Biochemist: The target is a protein translocase subunit from Fungi incertae sedis: MDTFLKECREFIIPEIMDAVLHTDSETLHEWCSEATYNVLTAGFQDQVAQGLVSDCKILELRNLDLVSAKVLENDIPVLIISFNTQEITVFRNRLTREVVYGKEDAIEEVTYACVMTITPENLSNPLTRGVRVMDMAKHNSRAYI

The starting antibody Fv, numbered sequentially along each chain, is: VH: QVQLVQSGAEVKKPGASVKVSCKASGYDFNIFEIHWVRQAPGQGLEYMGWIYPLNGDTNYAQKFQGRVTMTRDTSISTVYMEVRRLRSDDTAVYYCATHFLHEDVWGQGTLVTVSS VL: DIVMTQSPSSLSASVGDRVTITCRASQNVSNKLHWYQHEPGKAPKLLIYAAKLLQGGVTSRFSGSGSGTDFTLTISTLQPEDFATYYCLQSFGSTGTFGGGTKVDIK

Structure prediction before any mutation:
Amino acid sequence: MDTFLKECREFIIPEIMDAVLHTDSETLHEWCSEATYNVLTAGFQDQVAQGLVSDCKILELRNLDLVSAKVLENDIPVLIISFNTQEITVFRNRLTREVVYGKEDAIEEVTYACVMTITPENLSNPLTRGVRVMDMAKHNSRAYI
Amino acid sequence: QVQLVQSGAEVKKPGASVKVSCKASGYDFNIFEIHWVRQAPGQGLEYMGWIYPLNGDTNYAQKFQGRVTMTRDTSISTVYMEVRRLRSDDTAVYYCATHFLHEDVWGQGTLVTVSS
Amino acid sequence: DIVMTQSPSSLSASVGDRVTITCRASQNVSNKLHWYQHEPGKAPKLLIYAAKLLQGGVTSRFSGSGSGTDFTLTISTLQPEDFATYYCLQSFGSTGTFGGGTKVDIK
Repeated sequence: MDTFLKECREFIIPEIMDAVLHTDSETLHEWCSEATYNVLTAGFQDQVAQGLVSDCKILELRNLDLVSAKVLENDIPVLIISFNTQEITVFRNRLTREVVYGKEDAIEEVTYACVMTITPENLSNPLTRGVRVMDMAKHNSRAYI
Repeated sequence: QVQLVQSGAEVKKPGASVKVSCKASGYDFNIFEIHWVRQAPGQGLEYMGWIYPLNGDTNYAQKFQGRVTMTRDTSISTVYMEVRRLRSDDTAVYYCATHFLHEDVWGQGTLVTVSS
Repeated sequence: DIVMTQSPSSLSASVGDRVTITCRASQNVSNKLHWYQHEPGKAPKLLIYAAKLLQGGVTSRFSGSGSGTDFTLTISTLQPEDFATYYCLQSFGSTGTFGGGTKVDIK
């Protein structure tokens, strides 16, 4: 359990968050269920169509904890992970580089819930090693002062 | 499997308060926002606010600021929504709702009637 | 709060018709626009989320389009069970806002 949480903190969550920031749909497709993939990637084409580029940053990831662990009837575990980030949200015009959304100096503390499973069918995948993200949601909090 | 079960119907007089409960089962209550929505007779849906049970954070729509309070009791997987200084136009069905594993989950609704 | 202007407020259509319903936001809400179906006496039902994504278990007769401020729900071939009121909801702001609703009467 502690080894899995360490891997979540050091590899799994950073990998997924980085893929979102860099519009890396291929990596997200490897990690996520179809529904989660569709939600996370829904805005990528709209960003391109509006001429936007992401300059968002994850400054820190903290307080990663296991909130729940359950075993389904087929012996498949469902794990719910919570964590906090400090984030800056900025979207720029691709050509002018002007900020269109967000503020470059506003640090927000964000709380995430991430639902994961481990499937025997994916154990051979060298990237995910059986892990699949079934849901990821963020919850707004007040801007960091 | 995942359910939100609300408290029963209430009849109140103008000026009173009402507190509606919403009990979650079948999932981990603390980690997803619980939203409150109402519908008055012959009217549309109206968003009231949300509570995040893990830390107790809330946000209320402007119309309800100062009259609505949302709280939680994590030991019994329950959130509460209280409306104070009730008026006749607060007569409505009140719903709690959440999203879990991309599923849209709603309580059954609670009719609150405010009448003289 | 972000204002959602939904139109029309009501419409009548025959089984088999193509129906379109629109919502306009008072500011850019990105793709944080969702569509619900509501029948009196039942809880609302999510149809479309993130402007264009079909909720699981929802018939493909429903589709959504738009981004930013202007959004459309389309029912490609109206069926008797589609008699209901439809609402858009934005989730971009710190709290959500419903549109005023569109009642769809069959014939």

Structural biologist: All the structures and outcomes here come from computational prediction, and real binding may differ.

Biochemist: The first candidate is H:Y52E/H:H102A. In the heavy chain, H:Tyr52 rests against target Thr111 and His139. H:His102 contacts target Ala35, Thr36, Val39 and Asp135, hydrogen-bonding to Thr36, Asp135 and the Met134 backbone. Would this bind better or worse than the starting design?

Structural biologist: Far worse, by prediction, and no reliable binding position emerges. Losing two rings and the histidine's side-chain hydrogen bonds probably removes too much, though I can't apportion the blame.

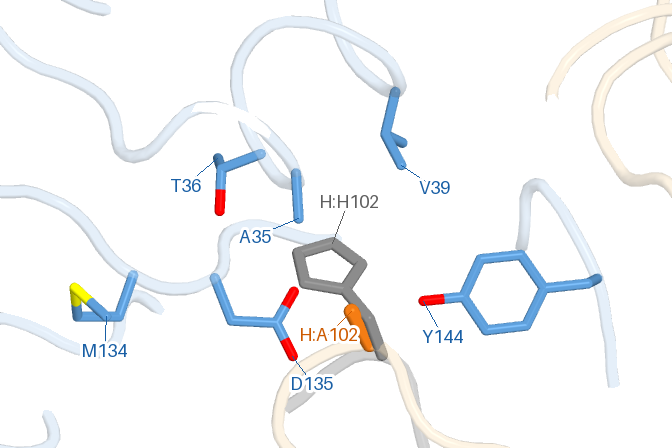
H:H102A near target Thr36, Val39, Met134 and Asp135, with the old side chain gray, the new one orange and target residues blue. Dashes in these pictures mark polar contacts in a single prediction; a bond that most other predictions lack is treated as absent in the text.

Biochemist: H:D28E lengthens a CDR-H1 acid that touches target Ser68. Is that predicted to be beneficial, detrimental or neutral?

Structural biologist: Neutral. The glutamate also reaches Val67, but the antibody shifts, losing H:Phe100's contact with Ile80 and H:His102's backbone hydrogen bond to Asp135. Gains and losses may cancel, and the starting design remains the incumbent.

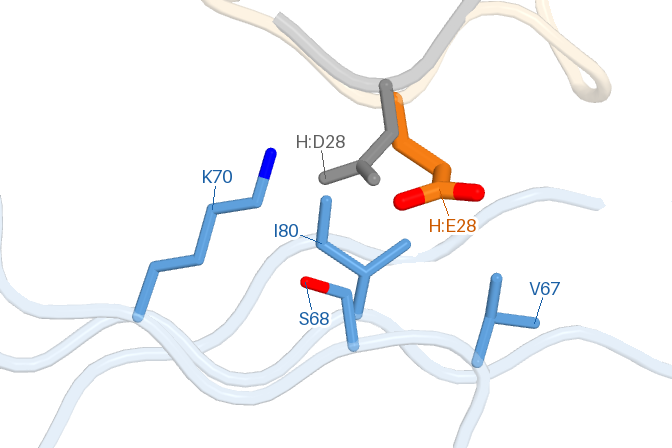
H:D28E beside target Val67, Ser68 and Lys70.

Biochemist: H:Y52F/H:D57E changes CDR-H2, where H:Tyr52 lies on target Thr111 and His139 and H:Asp57 only grazes Ser141. Verdict?

Structural biologist: Beneficial in the prediction, so this becomes the incumbent. Phenylalanine keeps both contacts, suggesting the hydroxyl is dispensable, while the longer glutamate hydrogen-bonds to His139 and Ser141. Among other adjustments, H:Asp28 gains a salt bridge to Lys70. Either swap could be responsible.

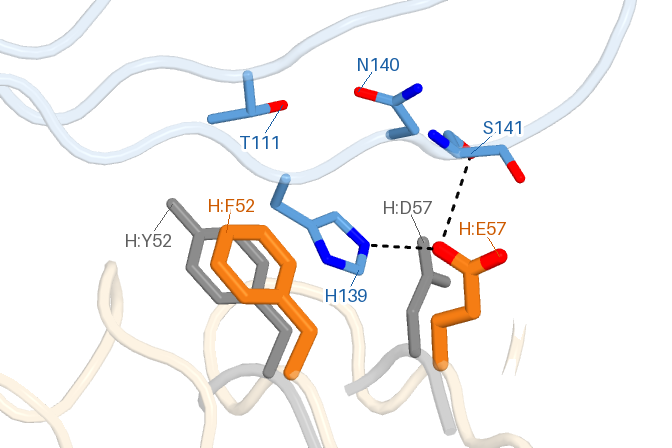
H:Y52F/H:D57E with target Thr111, His139 and Ser141.

Biochemist: In CDR-H1, H:Ile31 now sits against target Val67, Ser82 and Ala113. How does H:I31L stack up against the incumbent?

Structural biologist: Ahead on predicted binding, and we carry it forward. Leucine touches the same three residues, so the contacts don't explain the gain. Branching farther from the backbone may simply fit this largely nonpolar strand surface better.

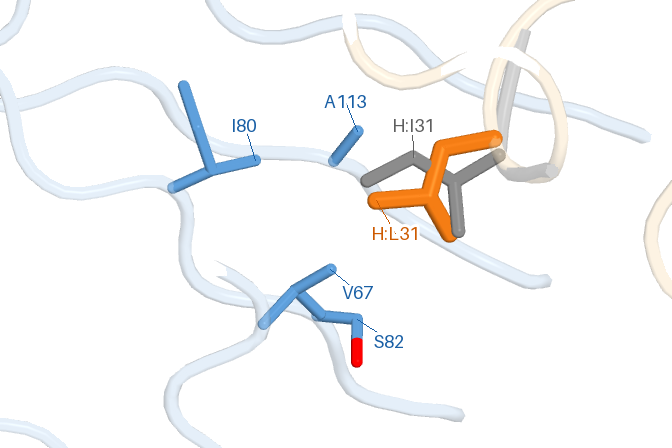
H:I31L among target Val67, Ile80, Ser82 and Ala113.

Biochemist: Take H:F32Y/H:H99R/L:N31W. H:Phe32 covers target Ala113 and Ala137, H:His99 has no steady target contact, and the light chain's L:Asn31 skims Ala42, Gly43 and Asp46. Any binding penalty?

Structural biologist: None; a bonus is predicted, and all three enter the incumbent. Tyrosine keeps both alanines, arginine finds no lasting partner, and tryptophan settles on Ala42 and Gly43. L:Lys52 trades its Asp46 salt bridge for a hydrogen bond to Gln45. Small target residues leave room for broad rings, but no single swap can take the credit.

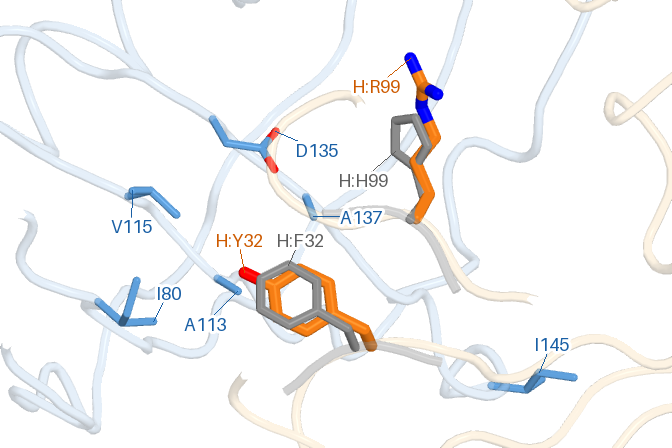
H:F32Y/H:H99R near target Ala113, Asp135 and Ala137.

Biochemist: H:Y32D puts an acid in place of the ring on target Ala113 and Ala137. Would it bind better or worse than the incumbent?

Structural biologist: Much worse, in the model. Aspartate only brushes Ala137 and His139. The antibody shifts, H:Leu31 leaves Val67, and H:Asp28 loses its Lys70 salt bridge. A short, charged group is probably a poor cover for two methyl side chains.

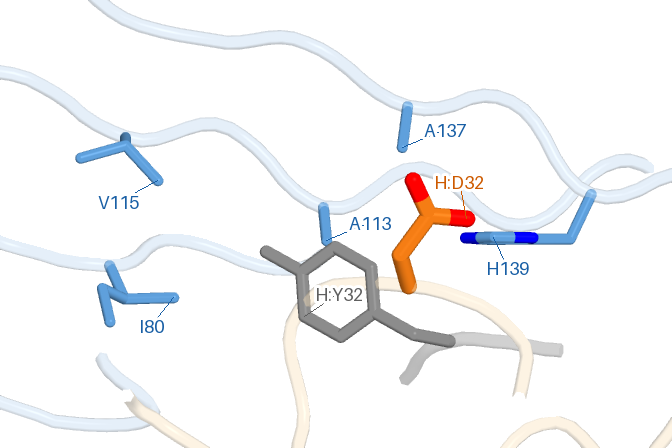
H:Y32D with target Ala113, Ala137 and His139.

Biochemist: H:L31I/H:F52Y/H:E57D restores three starting residues. H:Leu31 contacts target Val67, Ser82 and Ala113; H:Phe52 contacts Thr111 and His139; H:Glu57 hydrogen-bonds to His139 and Ser141. Which label fits?

Structural biologist: Detrimental to predicted binding. Isoleucine misses Ser82, tyrosine keeps the ring's contacts, and aspartate loses both hydrogen bonds. That agrees with the earlier preference for leucine, although the other reversions may contribute.

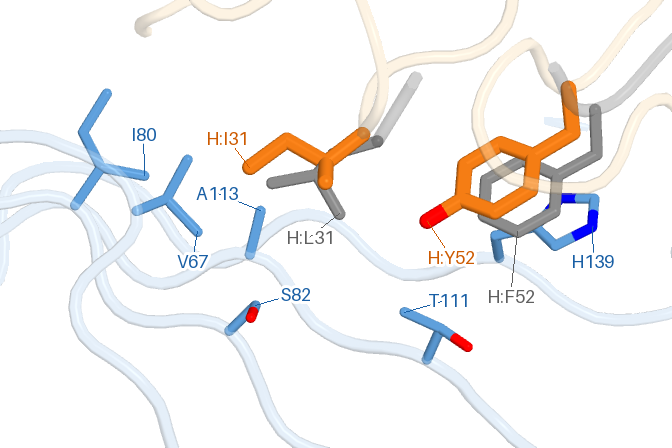
H:L31I/H:F52Y with target Val67, Ser82, Thr111, Ala113 and His139.

Biochemist: In H:E57Q/H:F100I/L:L53V, H:Glu57 is the partner of target His139 and Ser141, H:Phe100 lightly touches Val115 and Asp135, and L:Leu53 leans on Asn38 and Val39. Your verdict?

Structural biologist: Strongly detrimental, as computed. The model cannot place the antibody with confidence, so there are no new contacts to interpret. Removing a charge while shrinking two hydrophobic side chains might weaken several areas at once.

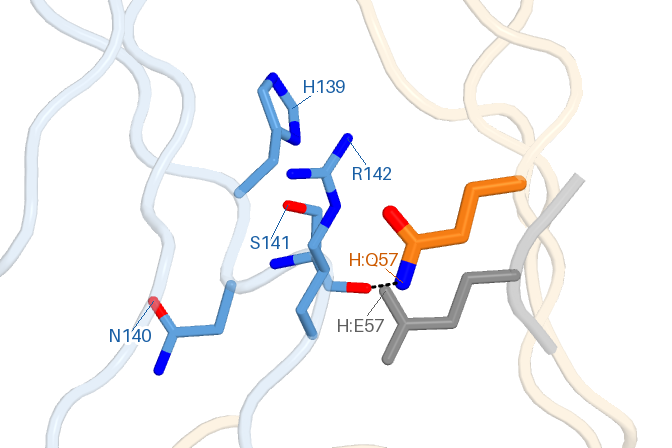
H:E57Q beside target His139, Asn140 and Ser141.

Biochemist: What about H:L31I/H:F52G/L:F92L? H:Leu31 lies on target Val67, Ser82 and Ala113, H:Phe52 on Thr111 and His139, and L:Phe92 on Tyr101. Where does it stand against the incumbent?

Structural biologist: Far behind on expected binding. Isoleucine moves to Ile80, glycine scarcely reaches Asn140, and the light-chain leucine holds no steady contact. The complex rearranges, pulling H:Tyr32 off both alanines. The two missing rings plausibly help hold the orientation.

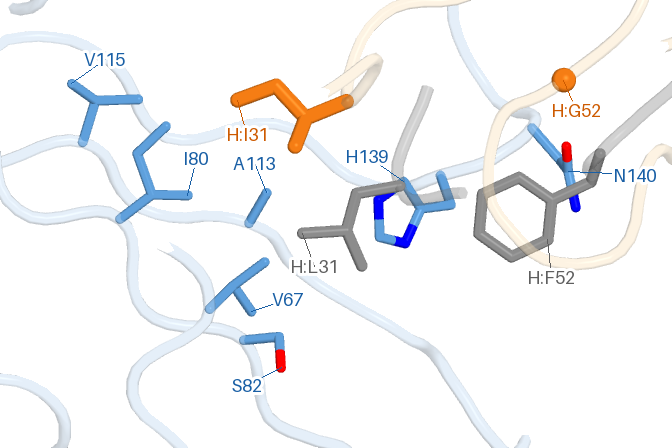
H:L31I/H:F52G with target Val67, Ile80, Ala113, His139 and Asn140.

Biochemist: H:Y32V/H:F52Q replaces the ring over target Ala113 and Ala137 and the one against Thr111 and His139. Does binding pay a penalty?

Structural biologist: Yes, a large predicted one, with no dependable arrangement of the complex. Valine is hydrophobic but short, and glutamine is flexible and polar. Presumably one or both sites need a ring's broad face.

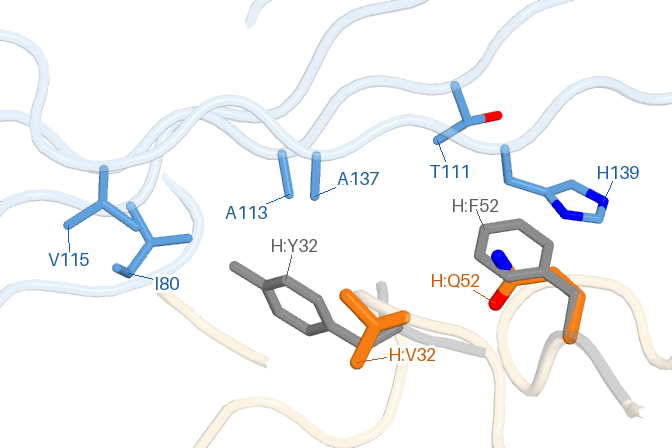
H:Y32V/H:F52Q laid onto the incumbent's pose, near target Thr111, Ala113, Ala137 and His139.

Biochemist: Consider H:L31R/H:F52L/H:L54T. H:Leu31 meets target Val67, Ser82 and Ala113, H:Phe52 meets Thr111 and His139, and H:Leu54 just brushes Thr111. Better or worse than the incumbent?

Structural biologist: Predicted to be far worse, again without a trustworthy pose. Arginine brings bulk and charge to a mostly nonpolar patch, and leucine lacks a flat face for His139. Both are plausible causes, but neither is isolated.

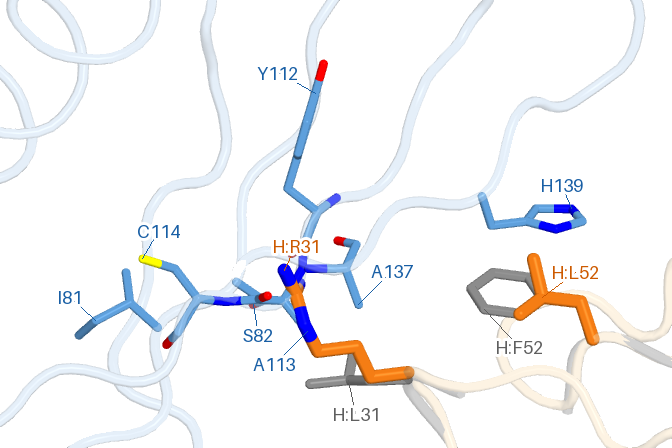
H:L31R/H:F52L laid onto the incumbent's pose, near target Ser82, Ala113 and His139.

Biochemist: H:E57D alone shortens the acid that hydrogen-bonds to target His139 and Ser141. Beneficial, detrimental or neutral?

Structural biologist: Neutral for predicted binding, so glutamate stays. Aspartate makes only glancing contact with those residues, which suggests the hydrogen bonds add little, perhaps because water competes for them. It also points toward H:Y52F for the earlier paired gain, though the background has since changed.

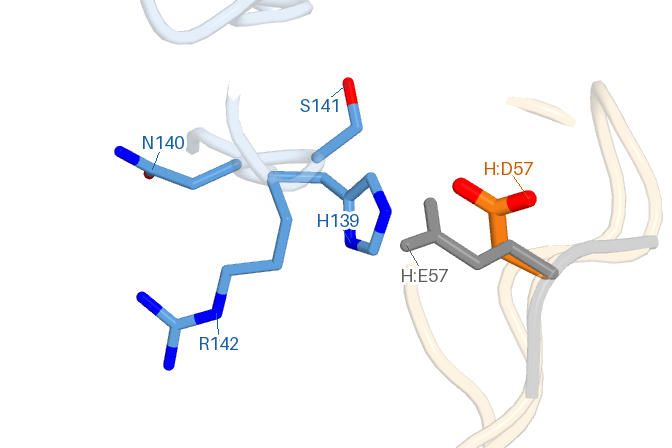
H:E57D beside target His139 and Ser141.

Biochemist: Now H:L31V/H:Y32S/H:L54I. H:Leu31 contacts target Val67, Ser82 and Ala113, H:Tyr32 covers Ala113 and Ala137, and H:Leu54 grazes Thr111. What's the verdict?

Structural biologist: Heavily detrimental, the model says. Valine touches Ile80 and Ala113, serine has no stable contact, and isoleucine skims Ser82. H:Asp28 also loses Val67, Ile80 and its Lys70 salt bridge. Shrinking two neighbouring side chains probably undermines the seating of CDR-H1.

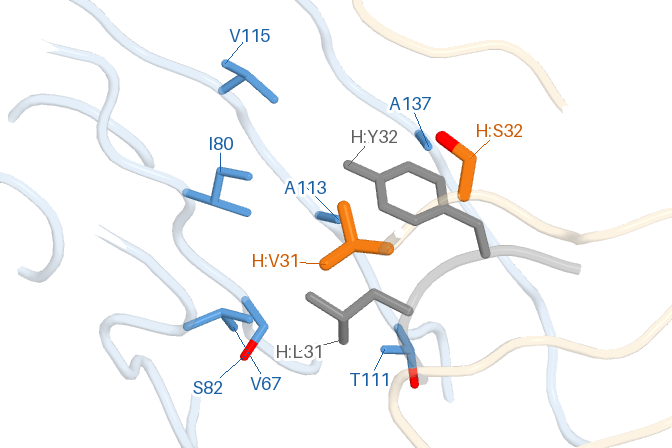
H:L31V/H:Y32S with target Val67, Ile80, Ala113 and Ala137.

Biochemist: L:W31N returns asparagine to where tryptophan rests on target Ala42 and Gly43. How does it compare with the incumbent?

Structural biologist: Roughly level in predicted binding, and tryptophan stays. Asparagine hardly meets either residue, and hydrogen bonds from L:Lys52 to Gln45 and L:Ser67 to Asp46 disappear. This stretch of helix seems to contribute little, so the earlier triple swap may owe more to H:F32Y or H:H99R.

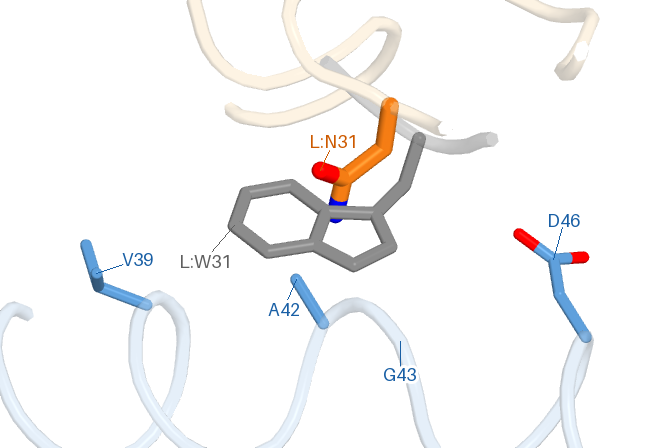
L:W31N beside target Ala42, Gly43 and Asp46.

Biochemist: With H:D28E/L:S30N, H:Asp28 starts out touching target Val67 and Ile80, hydrogen-bonded to Ser68 and salt-bridged to Lys70. L:Ser30 is in faint contact with Asp46 and Gln50. Any cost to binding?

Structural biologist: None predicted, and no bonus either, so the incumbent holds. Glutamate preserves the aspartate's interactions, the H:Gly26 backbone gains a hydrogen bond to Lys70, and asparagine has no steady partner. The flexible lysine can apparently accommodate either acid.

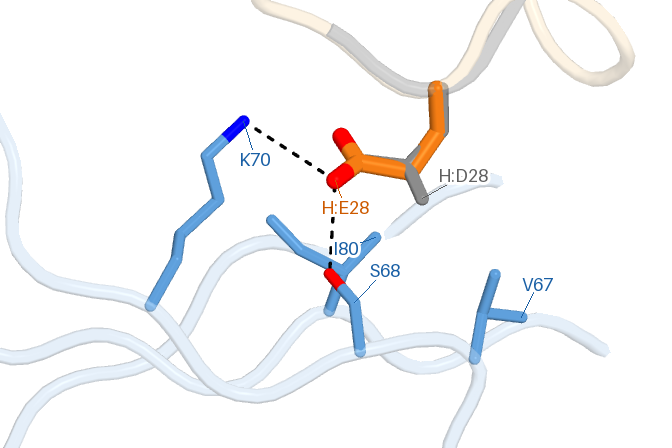
H:D28E with target Val67, Ser68, Lys70 and Ile80.

Biochemist: In H:W50Y/H:F52G/L:Y49N, H:Trp50 lies against target His139, H:Phe52 against Thr111 and His139, and the framework's L:Tyr49 against Val39. Would binding be better or worse?

Structural biologist: Worse, by prediction. The new tyrosine keeps His139, but glycine only grazes it, and asparagine barely reaches Val39. H:Pro53 moves onto His139, while H:Glu57 loses its hydrogen bond there. Thinner aromatic cover at both sites is a likely cause.

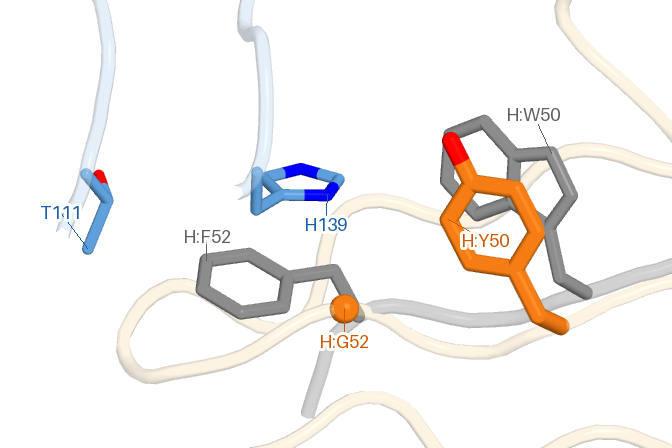
H:W50Y/H:F52G with target Thr111 and His139.

Biochemist: Which design comes out best overall?

Structural biologist: The incumbent, carrying H:I31L/H:F32Y/H:Y52F/H:D57E/H:H99R/L:N31W. It has a confidently modelled interface and is predicted to bind far better than the start: VH: QVQLVQSGAEVKKPGASVKVSCKASGYDFNLYEIHWVRQAPGQGLEYMGWIFPLNGETNYAQKFQGRVTMTRDTSISTVYMEVRRLRSDDTAVYYCATRFLHEDVWGQGTLVTVSS VL: DIVMTQSPSSLSASVGDRVTITCRASQNVSWKLHWYQHEPGKAPKLLIYAAKLLQGGVTSRFSGSGSGTDFTLTISTLQPEDFATYYCLQSFGSTGTFGGGTKVDIK

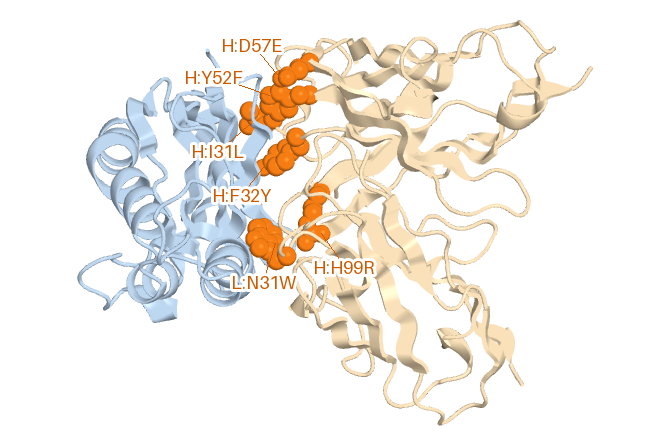
The whole final complex, with the target pale blue, the binder pale orange and side chains that differ from the start as orange spheres.

Biochemist: So what does this target want from a binder?

Structural biologist: The predictions favor hydrophobic cover on its strands: H:Leu31 against Val67, Ser82 and Ala113, an aromatic ring at H:32 over Ala113 and Ala137, and another at H:52 against Thr111 and His139. H:Trp50 and H:Glu33 also engage His139. In CDR-H3, H:Leu101 covers Leu72, Val115 and Met134, while H:His102 hydrogen-bonds to Thr36 and the Met134 backbone. L:Tyr49 and L:Leu53 meet Val39, and L:Phe92 meets Tyr101. Those supporting positions look worth keeping, though none is varied alone.

There is more freedom at H:28 and H:57, where either acid serves, and at L:31, where asparagine matches tryptophan. The predictions argue against aspartate at H:32 and, less directly because the swaps come in groups, against small or charged residues at H:31 and nonaromatic ones at H:32 or H:52.